Designing a nanobody against Gar1

The target is the H/ACA RNA-protein complex protein Gar1, from the TACK group.

Target sequence: MKNIGKIVHYTKFKVFVAESKRMVPLNTSIYDDRKRKIGVVTDVIGPINKPYLVIKPLVNKPEKYVGKEIYVLRVK

Starting nanobody, numbered sequentially along the chain: DVQLVESGGGLVQPGGSLRLSCAASESIRNILFVAWYRQGPGEQRELVAVIFSDGYTLYADSVKGRFTISRDNAKNMVYLLMSNLRPEDTAVYYCNRSIDGPWGQGTQVTVSS

A model of the two together, with the target as the first chain:
Amino acid sequence: MKNIGKIVHYTKFKVFVAESKRMVPLNTSIYDDRKRKIGVVTDVIGPINKPYLVIKPLVNKPEKYVGKEIYVLRVK
Amino acid sequence: DVQLVESGGGLVQPGGSLRLSCAASESIRNILFVAWYRQGPGEQRELVAVIFSDGYTLYADSVKGRFTISRDNAKNMVYLLMSNLRPEDTAVYYCNRSIDGPWGQGTQVTVSS
């Protein structure tokens, strides 16, 4: 798995906002440092080299994930 | 279904200020985020700022400390206050809630001595 960035905010509309080092496609699965799936990308904002990701959480108590690093499956 | 219309552009001297407006056709309380983009002559469209429905904001590095995005839910408006403008800020500015479009006509900002 590859670290791509971190969660910077959890909105009142129940989505994560994350900063990312790279572009990822919509519907990409997002993982934590324990290799657990924590969300799915629903939107991407900003430039290809420094996008912000909007992520639908798949975890209980998502507010605890703010500041946590995020991972994707290996990119080629 | 949600239409966003840009306005407030103009000609301004370096160091000056402008406030751009983004008028929404529906309540912005139901819109997860609104973003300002800009496109200069011969350049690709680039992100300027984002405001989320809960007031959380994000800025491009090139405009941090000079630009402020804000929202007024009662008026269904999102604003971009641009201060200390530079010639490099010359562009057509667009507001949008999706990179996929549709894009409006935008509003021209020209910073010229």
């Amino acid at each position: 798995m590859k670290n791509i960035g971190k969660i910077v905010h959890y909105t009142k509309f129940k989505v994560f906002v994350a900063e990312s080092k790279r572009m990822v496609p919509l519907n990409t699965s997002i993982y934590d440092d324990r290799k657990r799936k924590i969300g799915v990308v629903t939107d991407v904002i900003g430039p290809i080299n420094k996008p912000y990701l909007v992520i639908k959480p798949l975890v209980n108590k998502p507010e605890k994930y703010v500041g946590k690093e995020i991972y994707v499956l290996r990119v080629k | 279904d949600v239409q966003l219309v840009e306005s407030g552009g103009g000609l301004v001297q370096p160091g000056g200020s402008l406030r751009l407006s983004c008028a929404a056709s529906e309540s912005i309380r139901n819109i997860l985020f609104v973003a300002w983009y800009r496109q200069g002559p011969g350049e690709q469209r680039e992100l300027v700022a984002v405001i989320f429905s809960d007031g959380y904001t994000l800025y491009a590095d090139s405009v941090k400390g000079r630009f402020t995005i804000s929202r007024d839910n009662a008026k269904n408006m999102v604003y971009l206050l641009m201060s200390n403008l530079r010639p490099e800020d010359t562009a057509v500015y667009y507001c949008n809630r999706s990179i996929d479009g549709p894009w409006g006509q935008g509003t021209q900002v020209t910073v010229s001595s």

All structures and binding effects described here come from computation, not from experiment.

The first variant combines L32F and F33L in CDR1 with D54M in CDR2. Leu32 rests on the target's Val15 and Phe33 on its Asp43 and Ile45, while Asp54 hydrogen-bonds to its His9 and Lys12 backbone. The variant is predicted to bind far more weakly than the starting design, which remains the incumbent. No reliable pose emerges, though methionine clearly cannot reproduce aspartate's side-chain hydrogen bonding.

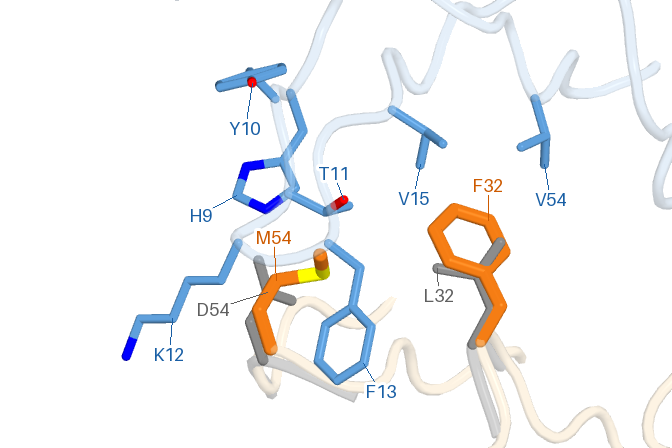
L32F and D54M overlaid on the earlier pose near the target's His9, Lys12 and Val15, with old side chains gray, new ones orange and target residues blue. The close-ups each come from a single predicted structure, whose polar contacts are dashed; the description keeps to bonds found in a majority of the models.

Next come R29G, F33Y and D54T. Arg29 only grazes the target's Phe13, Phe33 covers Asp43 and Ile45, and Asp54 grips the His9–Lys12 stretch. Together they are expected to reduce affinity sharply and are dropped. The binder's placement is uncertain, but threonine may be a poor substitute for a charged hydrogen-bond acceptor.

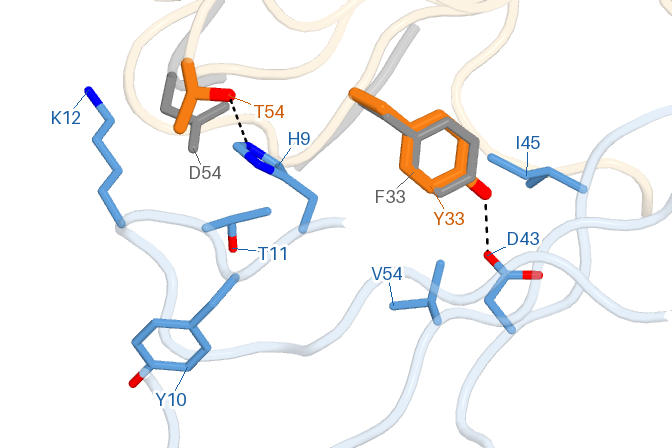
D54T and F33Y with the target's His9, Lys12, Asp43 and Ile45.

F33Y, again replacing the ring over the target's Asp43 and Ile45, is now paired with D100G, at a CDR3 position without steady contact. This variant is predicted to bind better and becomes the incumbent. Tyr33 keeps the ring's packing and adds a hydrogen bond to Asp43, the likeliest source of the gain, although Gly100 could contribute indirectly. The previous setback therefore probably came from R29G or D54T.

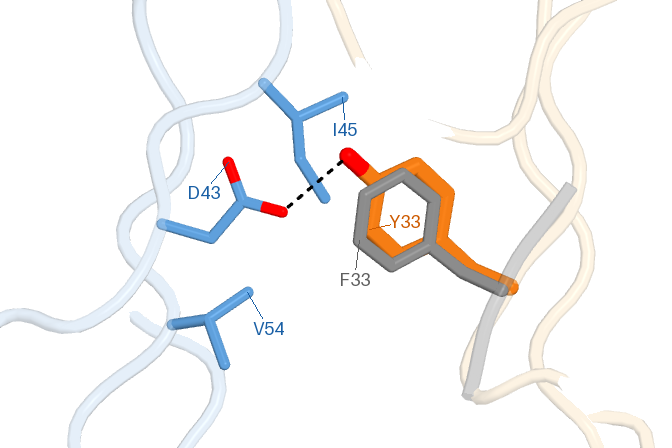
F33Y beside the target's Asp43, Ile45 and Val54.

S53Y, D54Q and Y56N all fall in CDR2, where Ser53 touches the target's Phe13, Asp54 bonds to His9 and Lys12, and Tyr56 lies against Val8 and His9. The modelled interface deteriorates badly, and the incumbent stands. Without a dependable pose, I can only suspect the combined loss of a carboxylate and an aromatic contact.

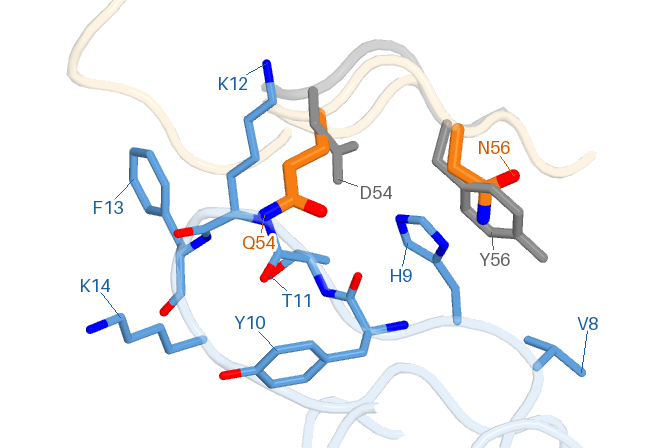
D54Q and Y56N overlaid on the earlier pose near the target's Val8, His9 and Lys12.

The following variant carries R29S, S53N and G101A. Arg29 brushes the target's Phe13, Ser53 sits against it, and Gly101 in CDR3 has no lasting contact. The set is predicted to strengthen binding, and all three are carried forward. Asn53 still meets Phe13, while Ser29 and Ala101 hold nothing steadily. Elsewhere, the binder's Tyr37 now hydrogen-bonds to the target's Gly46 backbone, and its Ile99 packs against Leu26 and makes a backbone hydrogen bond to Asp43. These gains apparently outweigh losing Leu32's contact with Phe13 and Asp61's salt bridge to the target's Lys50.

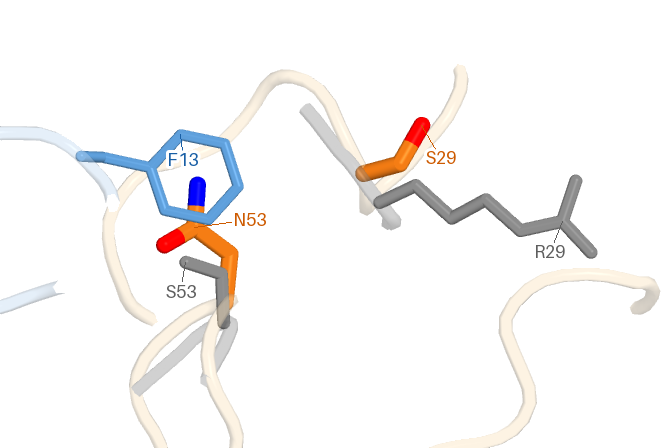
S53N and R29S with the target's Phe13.

Y33K and A35I alter CDR1, where Tyr33 bonds to the target's Asp43 and covers Ile45, which Ala35 scarcely reaches. The pair is predicted to bind much worse and is discarded. Lys33 does form a salt bridge with Asp43, and Ile35 contacts Ile45, but the binder's Phe52 loses Ile45. A flexible charged chain may suit this partly hydrophobic patch less than a ring, or Ile35 may crowd it.

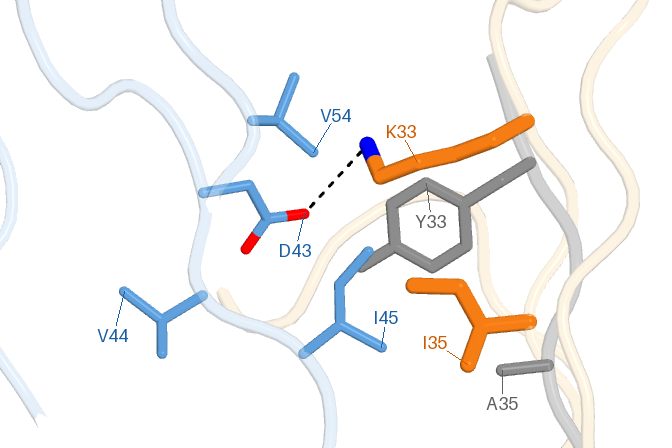
Y33K and A35I near the target's Asp43, Ile45 and Val54.

With V34I, N53D and T57I, only Asn53 starts with a steady partner, the target's Phe13. The modelled interface improves, making this the new incumbent. Asp53 hydrogen-bonds to Thr11 and to the backbone of Lys12 and Phe13, and the binder's Leu32 and Tyr56 regain Phe13 and Val8, respectively. A carboxylate is well suited to accepting bonds from a loop's backbone amides, which probably explains the gain. Neither isoleucine contacts the target steadily, though indirect effects are possible.

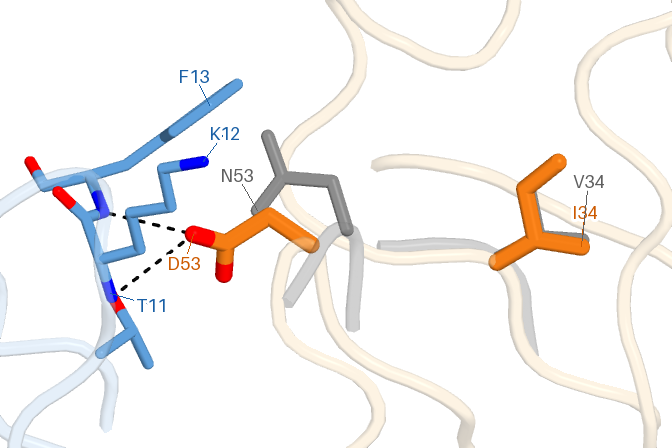
N53D and V34I with the target's Thr11, Lys12 and Phe13.

Then come S29P, L32I and D54P. Ser29 skims the target's Phe13, Leu32 nestles among Phe13, Val15 and Val54, and Asp54 bonds to His9 and Lys12. They are predicted to weaken binding greatly and are not kept. Ile32 misses Val54, Pro54 gives up the hydrogen bonds, and neighbouring Asp53 loses Thr11 and Phe13. Proline may distort the turn that presents both aspartates.

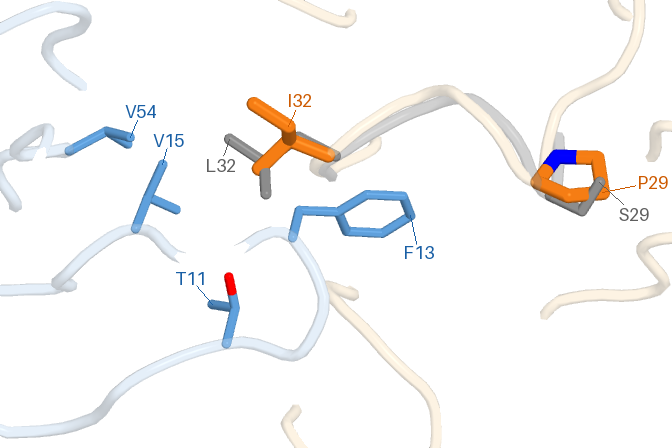
L32I and S29P near the target's Phe13, Val15 and Val54.

Another variant tries N30L, F52I and L58W. Asn30 is marginal to the target's Phe13, Phe52 spans Thr11, Val17 and Ile45, and Leu58 leans on the target's Tyr52. It is predicted to bind much more weakly, leaving the incumbent in place. The pose shifts: Ile52 loses Thr11 and Ile45, Trp58 meets Lys50, and the binder's Tyr33 leaves Asp43. Shrinking one side chain while enlarging another plausibly upsets the fit.

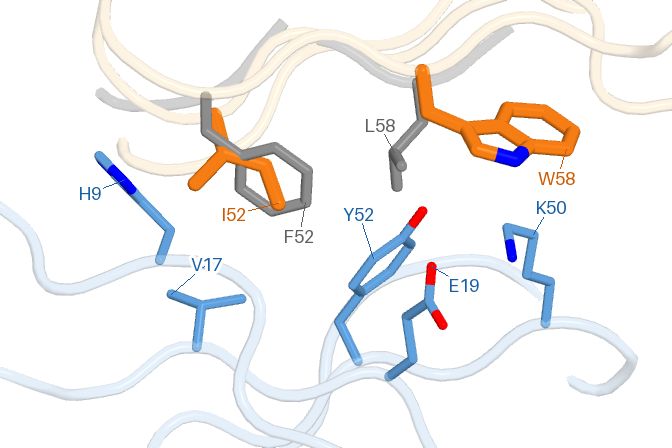
F52I and L58W, with the old binder overlaid on the new pose, near the target's Val17, Lys50 and Tyr52.

L32Y, F52Y and D53Y put tyrosines where Leu32 contacts the target's Phe13, Val15 and Val54, Phe52 contacts Thr11, Val17 and Ile45, and Asp53 bonds to the Thr11–Phe13 stretch. This is expected to reduce affinity severely, so none is retained. The pose is unresolved; added bulk, hydroxyls in greasy sites and the missing carboxylate are all candidates.

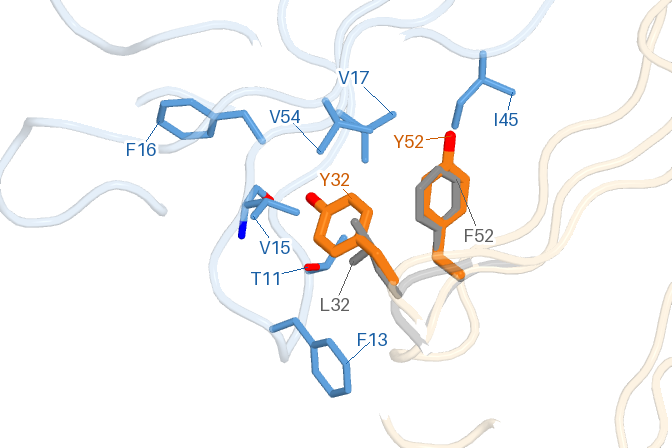
L32Y and F52Y overlaid on the earlier pose near the target's Phe13, Val15, Val17 and Ile45.

Y56H and I99L act on separate loops. Tyr56 covers the target's Val8 and His9, while Ile99 contacts Leu26 and Asp43. Despite their conservative look, they are predicted to bind far worse than the incumbent and are set aside. His56 loses Val8, and Leu99 keeps its backbone bond to Asp43 but no longer packs against it. The binder's Tyr37 and Asp53 also lose hydrogen bonds, suggesting that small shape changes spread across the interface.

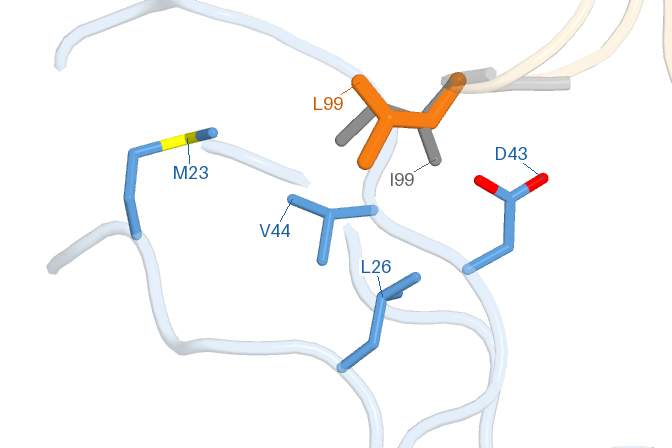
I99L near the target's Met23, Leu26 and Asp43.

In Y33M, V50I and Y56W, the outgoing Tyr33 bonds to the target's Asp43, Val50 touches Ile45, and Tyr56 covers Val8 and His9. The modelled interface deteriorates greatly, and the incumbent holds. Met33 keeps only Ile45, and although Trp56 reaches Val17, both CDR2 aspartates lose hydrogen bonding. Extra hydrophobic contact seems poor compensation for these polar anchors.

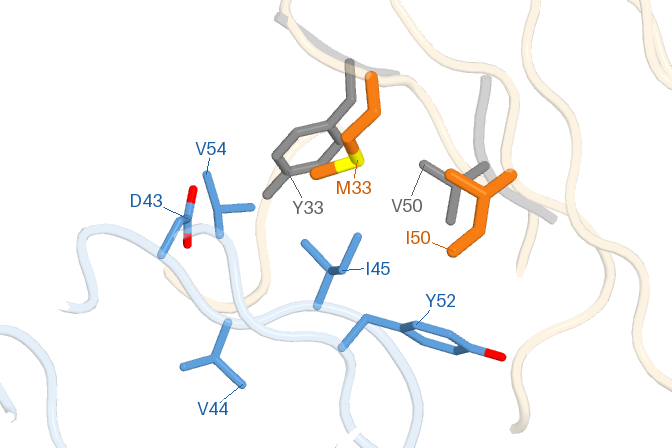
Y33M and V50I around the target's Asp43, Ile45 and Tyr52.

D53G, Y56F and I99V trim Asp53 at the target's Thr11–Phe13 stretch, Tyr56 at Val8 and His9, and Ile99 at Leu26 and Asp43. The variant is predicted to bind more weakly and is passed over. Phe56 and Val99 preserve their predecessors' contacts, and Phe56 adds Val17. Gly53 makes none of aspartate's hydrogen bonds, so it is the main suspect.

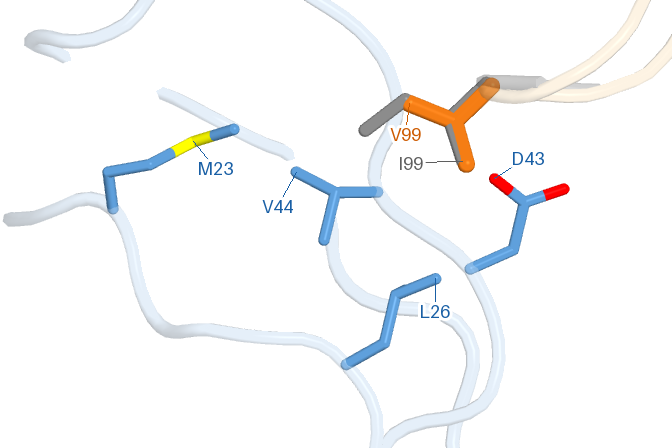
I99V with the target's Met23, Leu26 and Asp43.

The next set is L32I, V50I and R97T. Leu32 sits among the target's Phe13, Val15 and Val54, Val50 meets Ile45, and Arg97 in CDR3 just brushes Asp43. These are predicted to weaken binding, and the incumbent is unchanged. Ile32 again misses Val54, perhaps because it branches closer to the backbone. Ile50 keeps Ile45, but the binder's Phe52, Tyr37 and Ile99 lose Ile45, the Gly46 bond and Leu26, respectively, hinting at poorer seating.

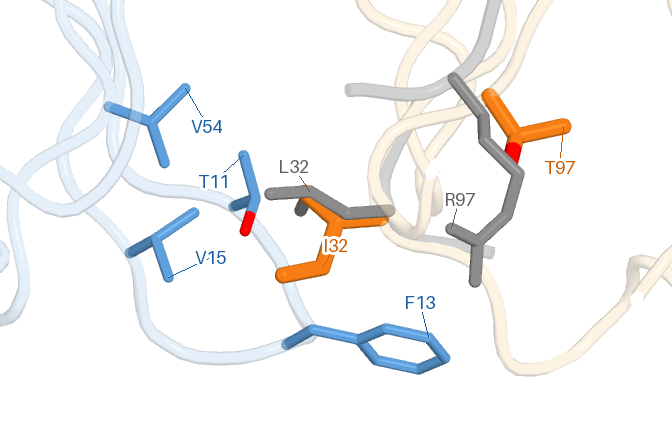
L32I and R97T near the target's Phe13, Val15 and Val54.

D53G and Y56F return with L58R, changing residues that contact the target's Thr11–Phe13 stretch, its Val8 and His9, and its Tyr52, respectively. The combination is expected to reduce affinity and is not adopted. Arg58 keeps Tyr52 and Phe56 again adds Val17, while Gly53 hardly reaches the target. The repeat points to the lost carboxylate, though Y56F accompanies it both times.

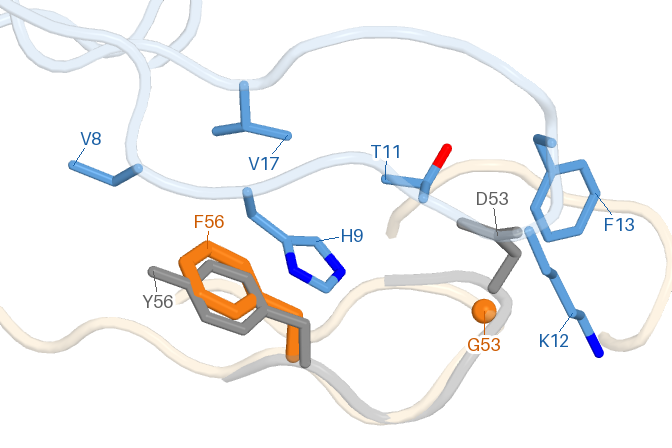
Y56F and D53G with the target's Val8, His9, Thr11, Lys12, Phe13 and Val17.

L32M, Y56R and L58I replace side chains resting on the target's Phe13, Val15 and Val54, its Val8 and His9, and its Tyr52, respectively. This variant is predicted to bind much worse and is also dropped. No trustworthy pose is available to explain why, although several fitted hydrophobic contacts are disturbed at once.

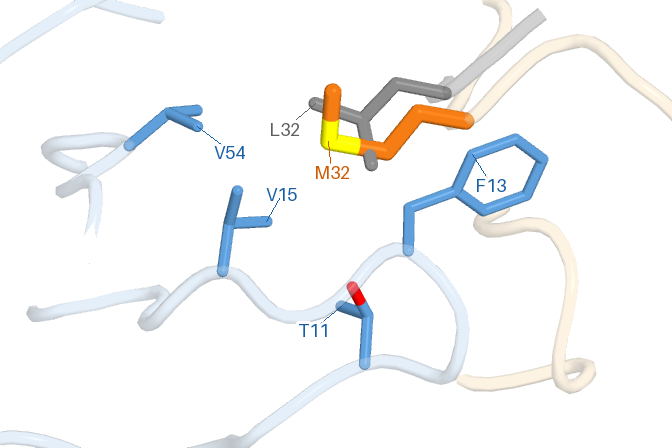
L32M near the target's Phe13, Val15 and Val54.

The best design overall is the V34I, N53D, T57I variant. It differs from the start by R29S, F33Y, V34I, S53D, T57I, D100G and G101A, has a confidently modelled interface, and is predicted to bind far more tightly.

Final sequence: DVQLVESGGGLVQPGGSLRLSCAASESISNILYIAWYRQGPGEQRELVAVIFDDGYILYADSVKGRFTISRDNAKNMVYLLMSNLRPEDTAVYYCNRSIGAPWGQGTQVTVSS

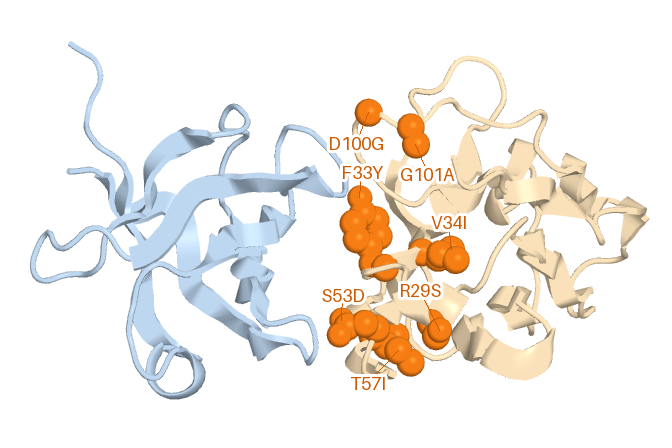
The final complex, with the target pale blue, the binder pale orange and side chains that differ from the start as orange spheres.

For this target, the predictions favor fitted hydrophobic packing bordered by hydrogen bonds. The binder's positions 53 and 54 are best served by aspartates, which engage the target from His9 to Phe13. At 33 they favor tyrosine, whose ring covers Ile45 while its hydroxyl can reach Asp43. The binder's Leu32, Leu47, Val50, Phe52, Tyr56 and Leu58 cover the target's largely nonpolar strand face, including Val8, Val15, Val17, Ile45, Tyr52 and Val54. The binder's Tyr37 adds a bond to the Gly46 backbone, and its Ile99 secures Leu26 and Asp43.

Since replacements always come in groups, individual preferences remain inferences. Still, the predictions argue against giving up either CDR2 aspartate, removing the ring at 33, or reshaping the side chains at 32, 52 and 56. Even a new salt bridge or a larger hydrophobic group can accompany weaker predicted binding when established contacts slip.